User: What chemical problem does this site on the DUF397 domain-containing protein from Amycolatopsis pose for an antibody Fv?
Target sequence: MRRTSAPIYSKSGDVIGHLDLTDAHWQGGEDVEDGVEVIEVAFVPHTDGVTYTAVRKTPPDDADDLVITYTPTEWELFAKRASTGYFNPDAVLERRRQRAENDAGPTG
Starting Fv: VH: EVQLVESGGSVVQPGRALRLSCAASGITLEILPDYWVRQAPGKGLEWLGVISYLGWTIYYADSVKGRFTISRDNSKNTLYLQMNSLRIEDTAVYYCAKLLTDEDDDSQYIEVWGQGTTVTVSS VL: QSVLTQPRSVSGSPGQSVTISCTGTSSDVGALNDVSWYQQHPGKAPKFMIYDDSKRASGVPDRFSGSKSGNTASLIISGLQAEDEADYYCSSDVANIIRVFGGGTQLTVL

Here is the predicted structure of the unmutated complex.
Amino acid sequence: MRRTSAPIYSKSGDVIGHLDLTDAHWQGGEDVEDGVEVIEVAFVPHTDGVTYTAVRKTPPDDADDLVITYTPTEWELFAKRASTGYFNPDAVLERRRQRAENDAGPTG
Amino acid sequence: EVQLVESGGSVVQPGRALRLSCAASGITLEILPDYWVRQAPGKGLEWLGVISYLGWTIYYADSVKGRFTISRDNSKNTLYLQMNSLRIEDTAVYYCAKLLTDEDDDSQYIEVWGQGTTVTVSS
Amino acid sequence: QSVLTQPRSVSGSPGQSVTISCTGTSSDVGALNDVSWYQQHPGKAPKFMIYDDSKRASGVPDRFSGSKSGNTASLIISGLQAEDEADYYCSSDVANIIRVFGGGTQLTVL
Repeated sequence: MRRTSAPIYSKSGDVIGHLDLTDAHWQGGEDVEDGVEVIEVAFVPHTDGVTYTAVRKTPPDDADDLVITYTPTEWELFAKRASTGYFNPDAVLERRRQRAENDAGPTG
Repeated sequence: EVQLVESGGSVVQPGRALRLSCAASGITLEILPDYWVRQAPGKGLEWLGVISYLGWTIYYADSVKGRFTISRDNSKNTLYLQMNSLRIEDTAVYYCAKLLTDEDDDSQYIEVWGQGTTVTVSS
Repeated sequence: QSVLTQPRSVSGSPGQSVTISCTGTSSDVGALNDVSWYQQHPGKAPKFMIYDDSKRASGVPDRFSGSKSGNTASLIISGLQAEDEADYYCSSDVANIIRVFGGGTQLTVL
């Protein structure tokens, strides 16, 4: 049975509410073979007037059925960076190599 | 330095439409939402609505919902407020506000306001 | 949308400290969220002073500080100066999306 609720956090990390997932419309699992693991997202209106992004893995692992909530701004930033390849493994490794070169500092 | 300049304010009759612009200049740390606020003469600040950077999220205050439309053109760094069916109570100074943050540190904010543009609705 | 309650006016003498309060109302979700404070001199746009309850905006003097306890936020101005005479607004926002302002407080420096 999948979760029907997920916490919403303030910037300070306090739980400020619970997102009701009962009628959430999950996207991302369409046209994927049964048993193939995917990330699904839903956009869920909350009683504070904000529509949050809920993210889950499908099918759920044998661990907890985790649902993580993001604000509209957090999700938009992630989606923008994903669309430009920012999170592609090669791009991540190149940024780490460049950081290592800068942190080595000047040598006389 | 980031600067915002609102424009388009004028004196108009009730029922008319008006379009406000908010042009940003200087270095912008794009990503965060922008919003419109108004202040009627002798009154406090009233939030009107917000638009996210990509425009995926747009919200309006109940007082203007259905009459006002927020949009943006990121190629021009410009925010717009289309005001339809204007009423006498829409008379105010209209401000745009832009949220900026460091690309690598989203815990730090800069919030920049323009100097405002005046809309007067009178018959 | 909730209306935030601020005192209409406060006053202090140069060098003293004043506190301006901002109290949220009940709502389905709860109390005050992320609180910001703005200073507005007559005829000028609001100036961003405090955000995320207690963080000072760039260029804001140390004598301005913010705090939040329960459903009440406070702007504390120590070492009052004549130029501090202005209107002060609090705001509460959810996820940098939904925002509501308090009614404003007029600070007079005597």

Advisor: The site spreads over a helix, strands and loops, mixing acidic and basic side chains with small hydrophobic patches. A binder has to cover those patches while accommodating both kinds of charge. All structures and binding effects here are computed, and none has been tested experimentally.

Numbering is sequential along each chain. Binder residues are marked heavy or light, and the rest belong to the target. Each mutant is built on the running best, initially the starting Fv, and compared with it.

User: Does light D52W gain or lose affinity for the target?

Advisor: Neither; predicted affinity is conserved, so the running best stays. In CDR-L2, the aspartate forms a salt bridge with target K11, whereas tryptophan lies against that lysine. Light D34 gains a hydrogen bond to the K11 backbone, and light D53 gains one to S12 but sits near the like-charged D14. These changes may roughly cancel.

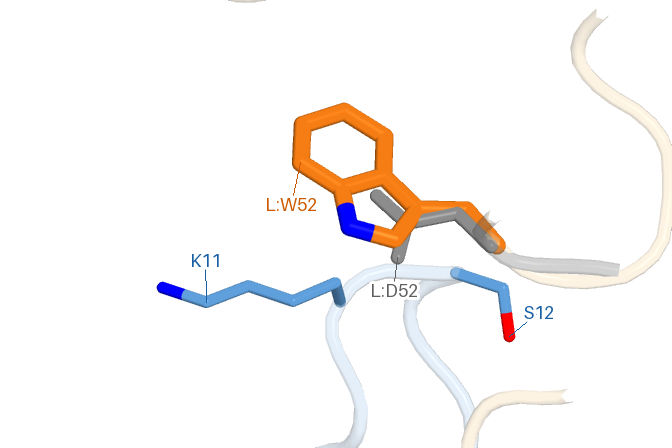
Light D52W near target K11 and S12, with the old binder laid onto the new pose, the old side chain gray, the new one orange and target residues blue. These views use one predicted model apiece and draw its polar contacts as dashes; the discussion ignores those that don't recur across predictions.

User: Is heavy Y109E beneficial, detrimental or neutral?

Advisor: Neutral in the prediction, and it is not kept. This CDR-H3 tyrosine rests against K11, and glutamate forms a salt bridge with it instead. Lysine offers both a hydrocarbon stem and a charged tip, which may explain why either partner serves.

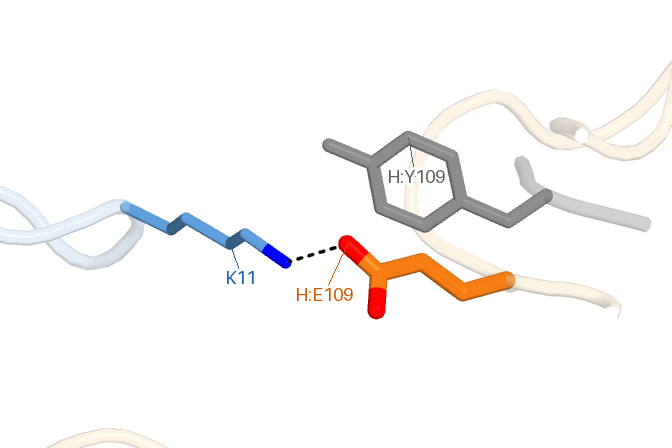
Heavy Y109E beside target K11.

User: Briefly, what is the expected effect of light D28G?

Advisor: It is expected to have essentially no effect, so the aspartate stays. This CDR-L1 residue only grazes T47 in a target loop, and glycine grazes T47 and D48. There seems to be little interaction to lose.

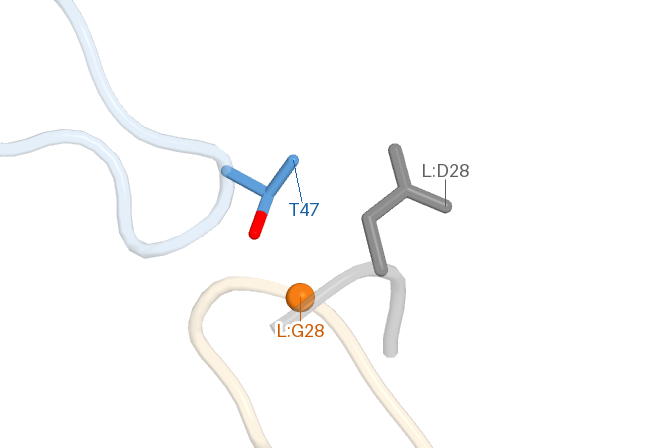
Light D28G near target T47, with the old binder laid onto the new pose.

User: Would heavy S52N together with light V29K be a gain or a loss?

Advisor: A large predicted loss, and both are dropped. Heavy S52 in CDR-H2 hydrogen-bonds to E76 on the target helix, while light V29 in CDR-L1 brushes T47. The mutant cannot be placed reliably on the target, so its contacts are unknown. Asparagine might crowd E76, or lysine might fit poorly, but neither can be blamed separately.

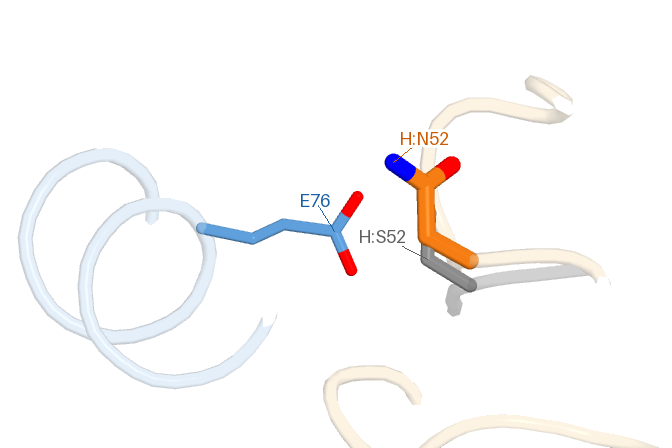
Heavy S52N near target E76, with the mutant laid onto the earlier design's pose.

User: How does the affinity of heavy T57S compare with the running best?

Advisor: It is predicted to gain affinity and becomes the running best. The CDR-H2 threonine sits against P72, while serine, one methyl group smaller, makes only glancing contact with P72 and E76. Less bulk may let the loop settle against the helix, though the contacts do not explain the gain.

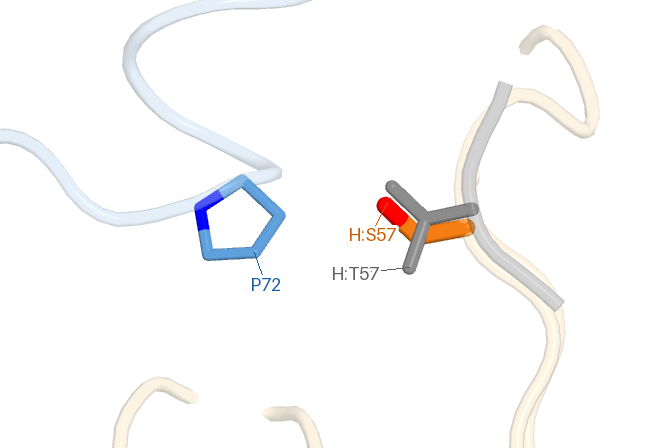
Heavy T57S beside target P72.

User: Which label fits heavy Y59F: beneficial, detrimental or neutral?

Advisor: Strongly detrimental in the prediction, so tyrosine stays. Its ring, in CDR-H2, covers V50, and it hydrogen-bonds to the backbone of T51 on a target strand. Phenylalanine lacks the hydroxyl, loses both contacts and merely skims G49. Heavy P33 also loses its packing with T73, and heavy L54 with K80. The hydroxyl probably fixes the ring in place and helps position the surrounding interface.

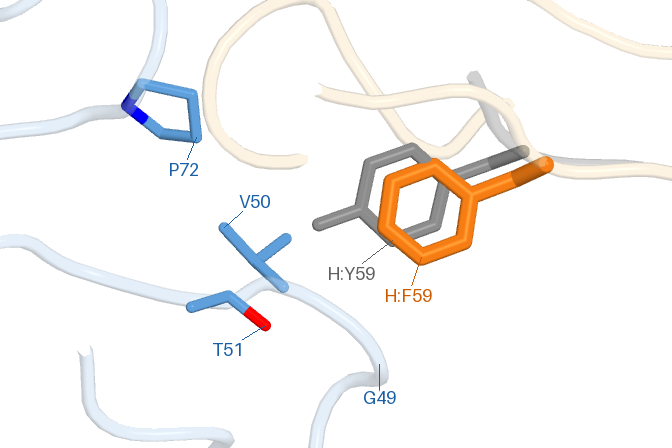
Heavy Y59F with target G49, V50, T51 and P72.

User: What should I expect from light G30R combined with light N33R?

Advisor: The pair is expected to enhance binding, and both enter the running best. In CDR-L1, light G30 has no consistent target contact and light N33 just reaches I16. Now light R30 lies against D48, while light R33 rests on I16, forms a salt bridge with D48 and hydrogen-bonds to target Y52. Arginine's long stem and charged tip suit such a mixed patch.

Heavy P33 loses its packing with T73, and light D28 loses a hydrogen bond to T47. This mutant alone cannot divide the credit between the arginines.

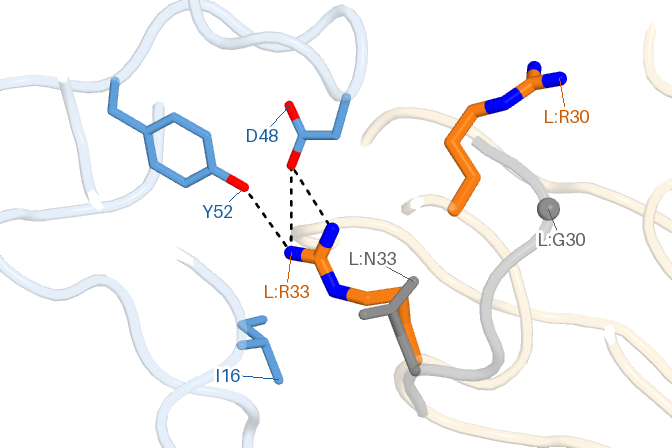
Light N33R and light G30R with target I16, D48 and Y52.

User: Is heavy P33T a gain or a loss for binding?

Advisor: A predicted gain, carried into the running best. Proline and threonine at this CDR-H1 position both make only faint contact with T73, and heavy I31 loses its packing with L77. The contacts therefore do not account for the improvement. Removing proline's backbone constraint might favor a better loop shape.

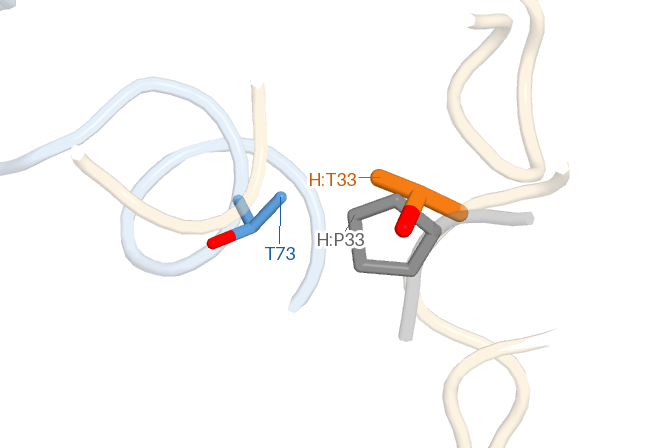
Heavy P33T near target T73.

User: Does the mutant with heavy Y53R and light I98W gain or lose affinity?

Advisor: It is predicted to lose a great deal, and neither substitution is kept. Heavy Y53 in CDR-H2 makes a backbone hydrogen bond to E76 and leans on K80. Arginine keeps both contacts and adds L77, but brings positive charge close to K80.

In CDR-L3, light I98 covers G49 and V50. Tryptophan contacts G49 and hydrogen-bonds to its backbone but gives up V50, and light R33 loses its bond to target Y52. Charge repulsion, misplaced bulk or both could be responsible.

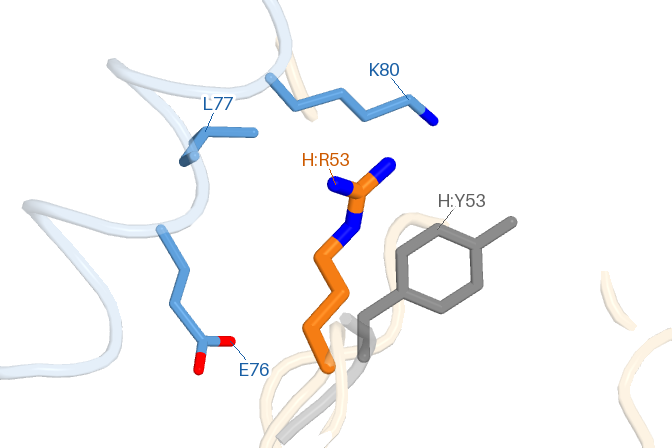
Heavy Y53R with target E76, L77 and K80.

User: Would you label light R30Q beneficial, detrimental or neutral?

Advisor: Neutral, as modeled, so the running best keeps arginine. In that design light R30 only skims D48, and glutamine makes no lasting target contact. Light V94 gains packing with V50, while light V29 loses its packing with D48 and light D93 its salt bridge with K11. The arginine here appears dispensable.

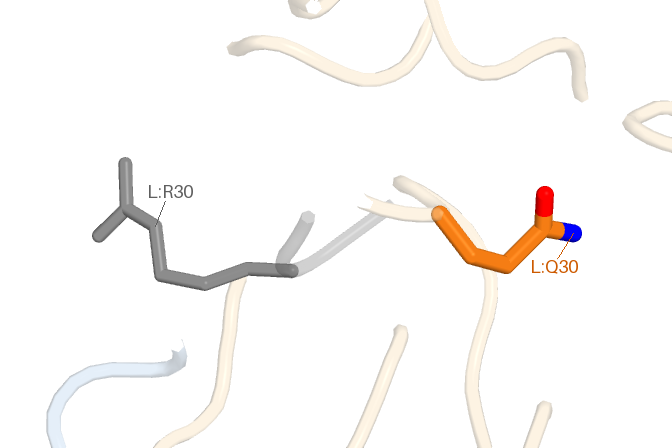
Light R30Q, with the old binder laid onto the new pose and no target residue close enough to be drawn.

User: In short, what is light R33N expected to do?

Advisor: It is expected to diminish binding, so arginine stays. Restoring asparagine removes the salt bridge with D48 and the hydrogen bond to target Y52, leaving a slight touch on I16. The shorter, uncharged side chain apparently cannot span the patch. Together with the neutral light R30Q, this points to light R33 as the main contributor in the earlier pair.

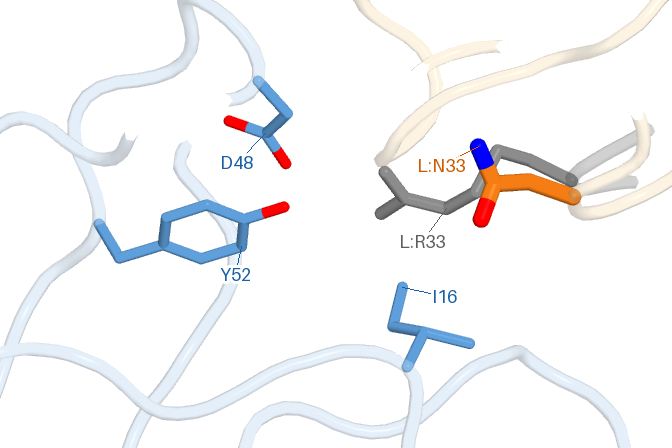
Light R33N with target I16, D48 and Y52.

User: Would heavy S52G be a gain or a loss?

Advisor: Neither one in the prediction, and serine is retained. Glycine gives up the hydrogen bond to E76, and heavy W56 loses its backbone bond to that glutamate. However, heavy S57 now bonds to E76 through both backbone and side chain, and light N96 meets T73. The loop seems able to satisfy E76 in another way, so losing the serine hydroxyl is unlikely by itself to explain the earlier result with heavy S52N and light V29K.

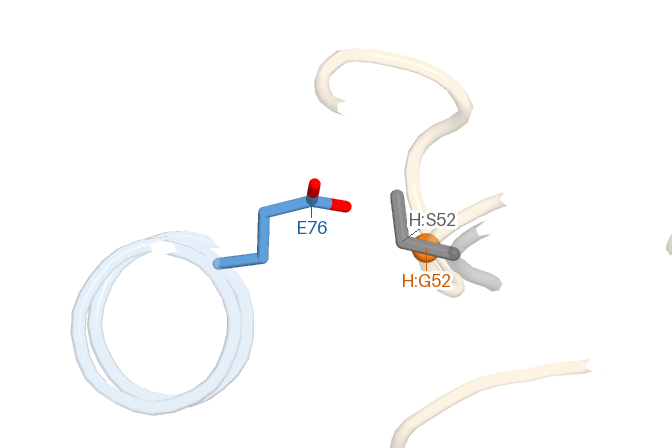
Heavy S52G beside target E76.

User: Does light D52Q gain or lose affinity against the running best?

Advisor: Neither; computed affinity is conserved, and aspartate stays. Glutamine preserves the packing with K11 but not the salt bridge. Light D34 loses its packing with K11 and light D93 its salt bridge, while light N96 gains a hydrogen bond to T73. As with tryptophan, the result suggests that this position needs no negative charge.

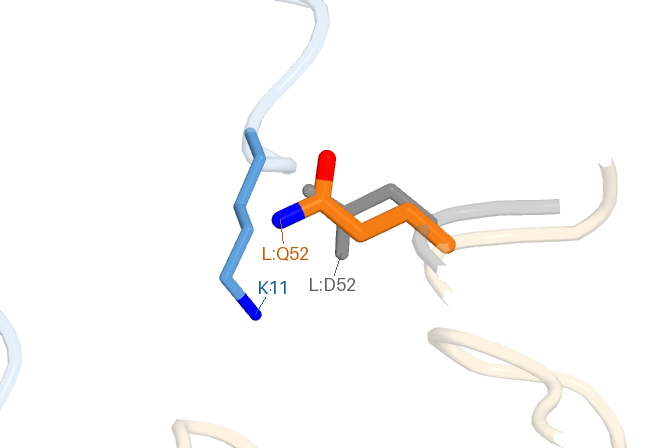
Light D52Q beside target K11.

User: Which is light I97L: beneficial, detrimental or neutral?

Advisor: It is predicted to be strongly detrimental and is dropped. The CDR-L3 isoleucine bridges V50 on the strand and P72 on the helix. Leucine, branching one carbon farther out, contacts P72 and T73 instead. Light R33 loses its salt bridge with D48 and its bond to target Y52, and light V29 loses its packing with D48.

New contacts do not make up for this: heavy D106 forms a salt bridge with R81, light A95 meets D48, and light N96 hydrogen-bonds to target Y52. Isoleucine's shape probably keeps the light chain seated properly.

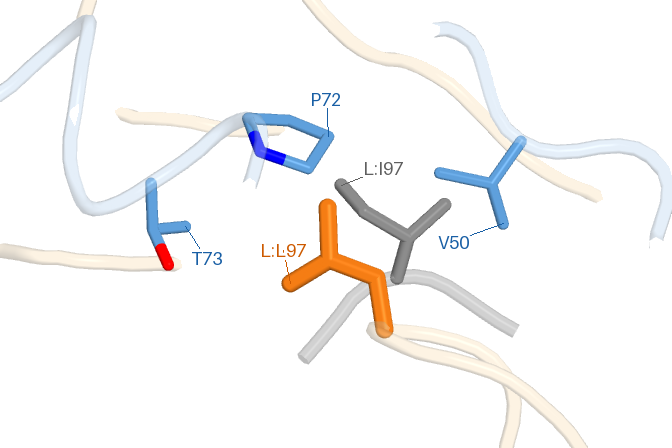
Light I97L with target V50, P72 and T73.

User: What effect on binding is expected from heavy Y59R?

Advisor: It is expected to diminish binding sharply, so tyrosine stays. With the residue that covers V50 and bonds to the T51 backbone replaced, no trustworthy bound arrangement emerges. Arginine can donate hydrogen bonds but is flexible and charged. Taken with phenylalanine, this suggests that the position needs ring and hydroxyl together.

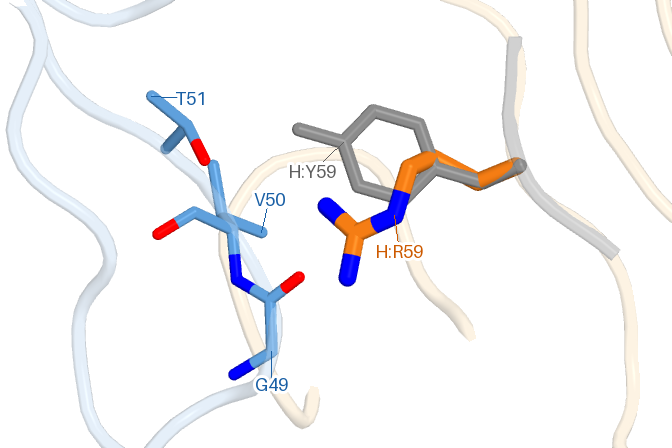
Heavy Y59R near target G49, V50 and T51, with the mutant laid onto the earlier design's pose.

User: Where does that leave the design?

Advisor: The overall best carries heavy P33T, heavy T57S, light G30R and light N33R. It is predicted to bind far better than the starting Fv, with moderate confidence in the modeled interface.
Final Fv: VH: EVQLVESGGSVVQPGRALRLSCAASGITLEILTDYWVRQAPGKGLEWLGVISYLGWSIYYADSVKGRFTISRDNSKNTLYLQMNSLRIEDTAVYYCAKLLTDEDDDSQYIEVWGQGTTVTVSS VL: QSVLTQPRSVSGSPGQSVTISCTGTSSDVRALRDVSWYQQHPGKAPKFMIYDDSKRASGVPDRFSGSKSGNTASLIISGLQAEDEADYYCSSDVANIIRVFGGGTQLTVL

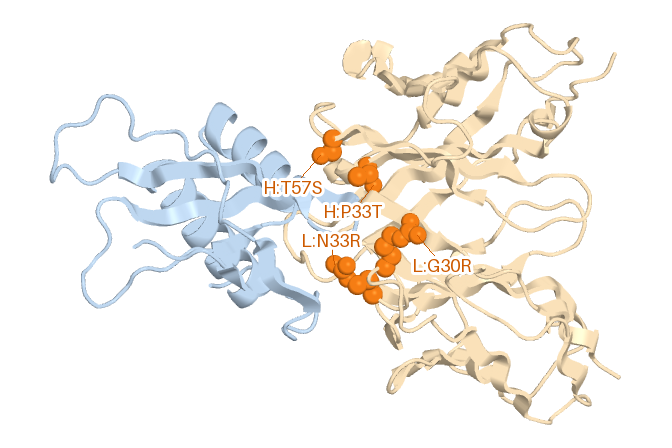
The whole final complex, with the target pale blue, the binder pale orange and side chains that differ from the start as orange spheres.

User: What does this target want from a binder?

Advisor: The predictions favor a precise fit around V50: tyrosine at heavy 59 to reach the T51 backbone, isoleucine at light 97 to bridge to P72, and arginine at light 33 to join I16, D48 and target Y52. Along the helix, they favor CDR-H2 hydrogen bonds to E76, with serine or glycine tolerated at heavy 52. Serine is preferred to threonine at heavy 57, and threonine to proline at heavy 33, for less clear reasons.

Light 28 and 30 tolerate the substitutions tried, as do light 52 and heavy 109, where salt bridges to K11 bring no evident advantage over packing. The predictions argue against phenylalanine or arginine at heavy 59, leucine at light 97 and asparagine at light 33. They also disfavor heavy S52N with light V29K, and heavy Y53R with light I98W, though only as pairs.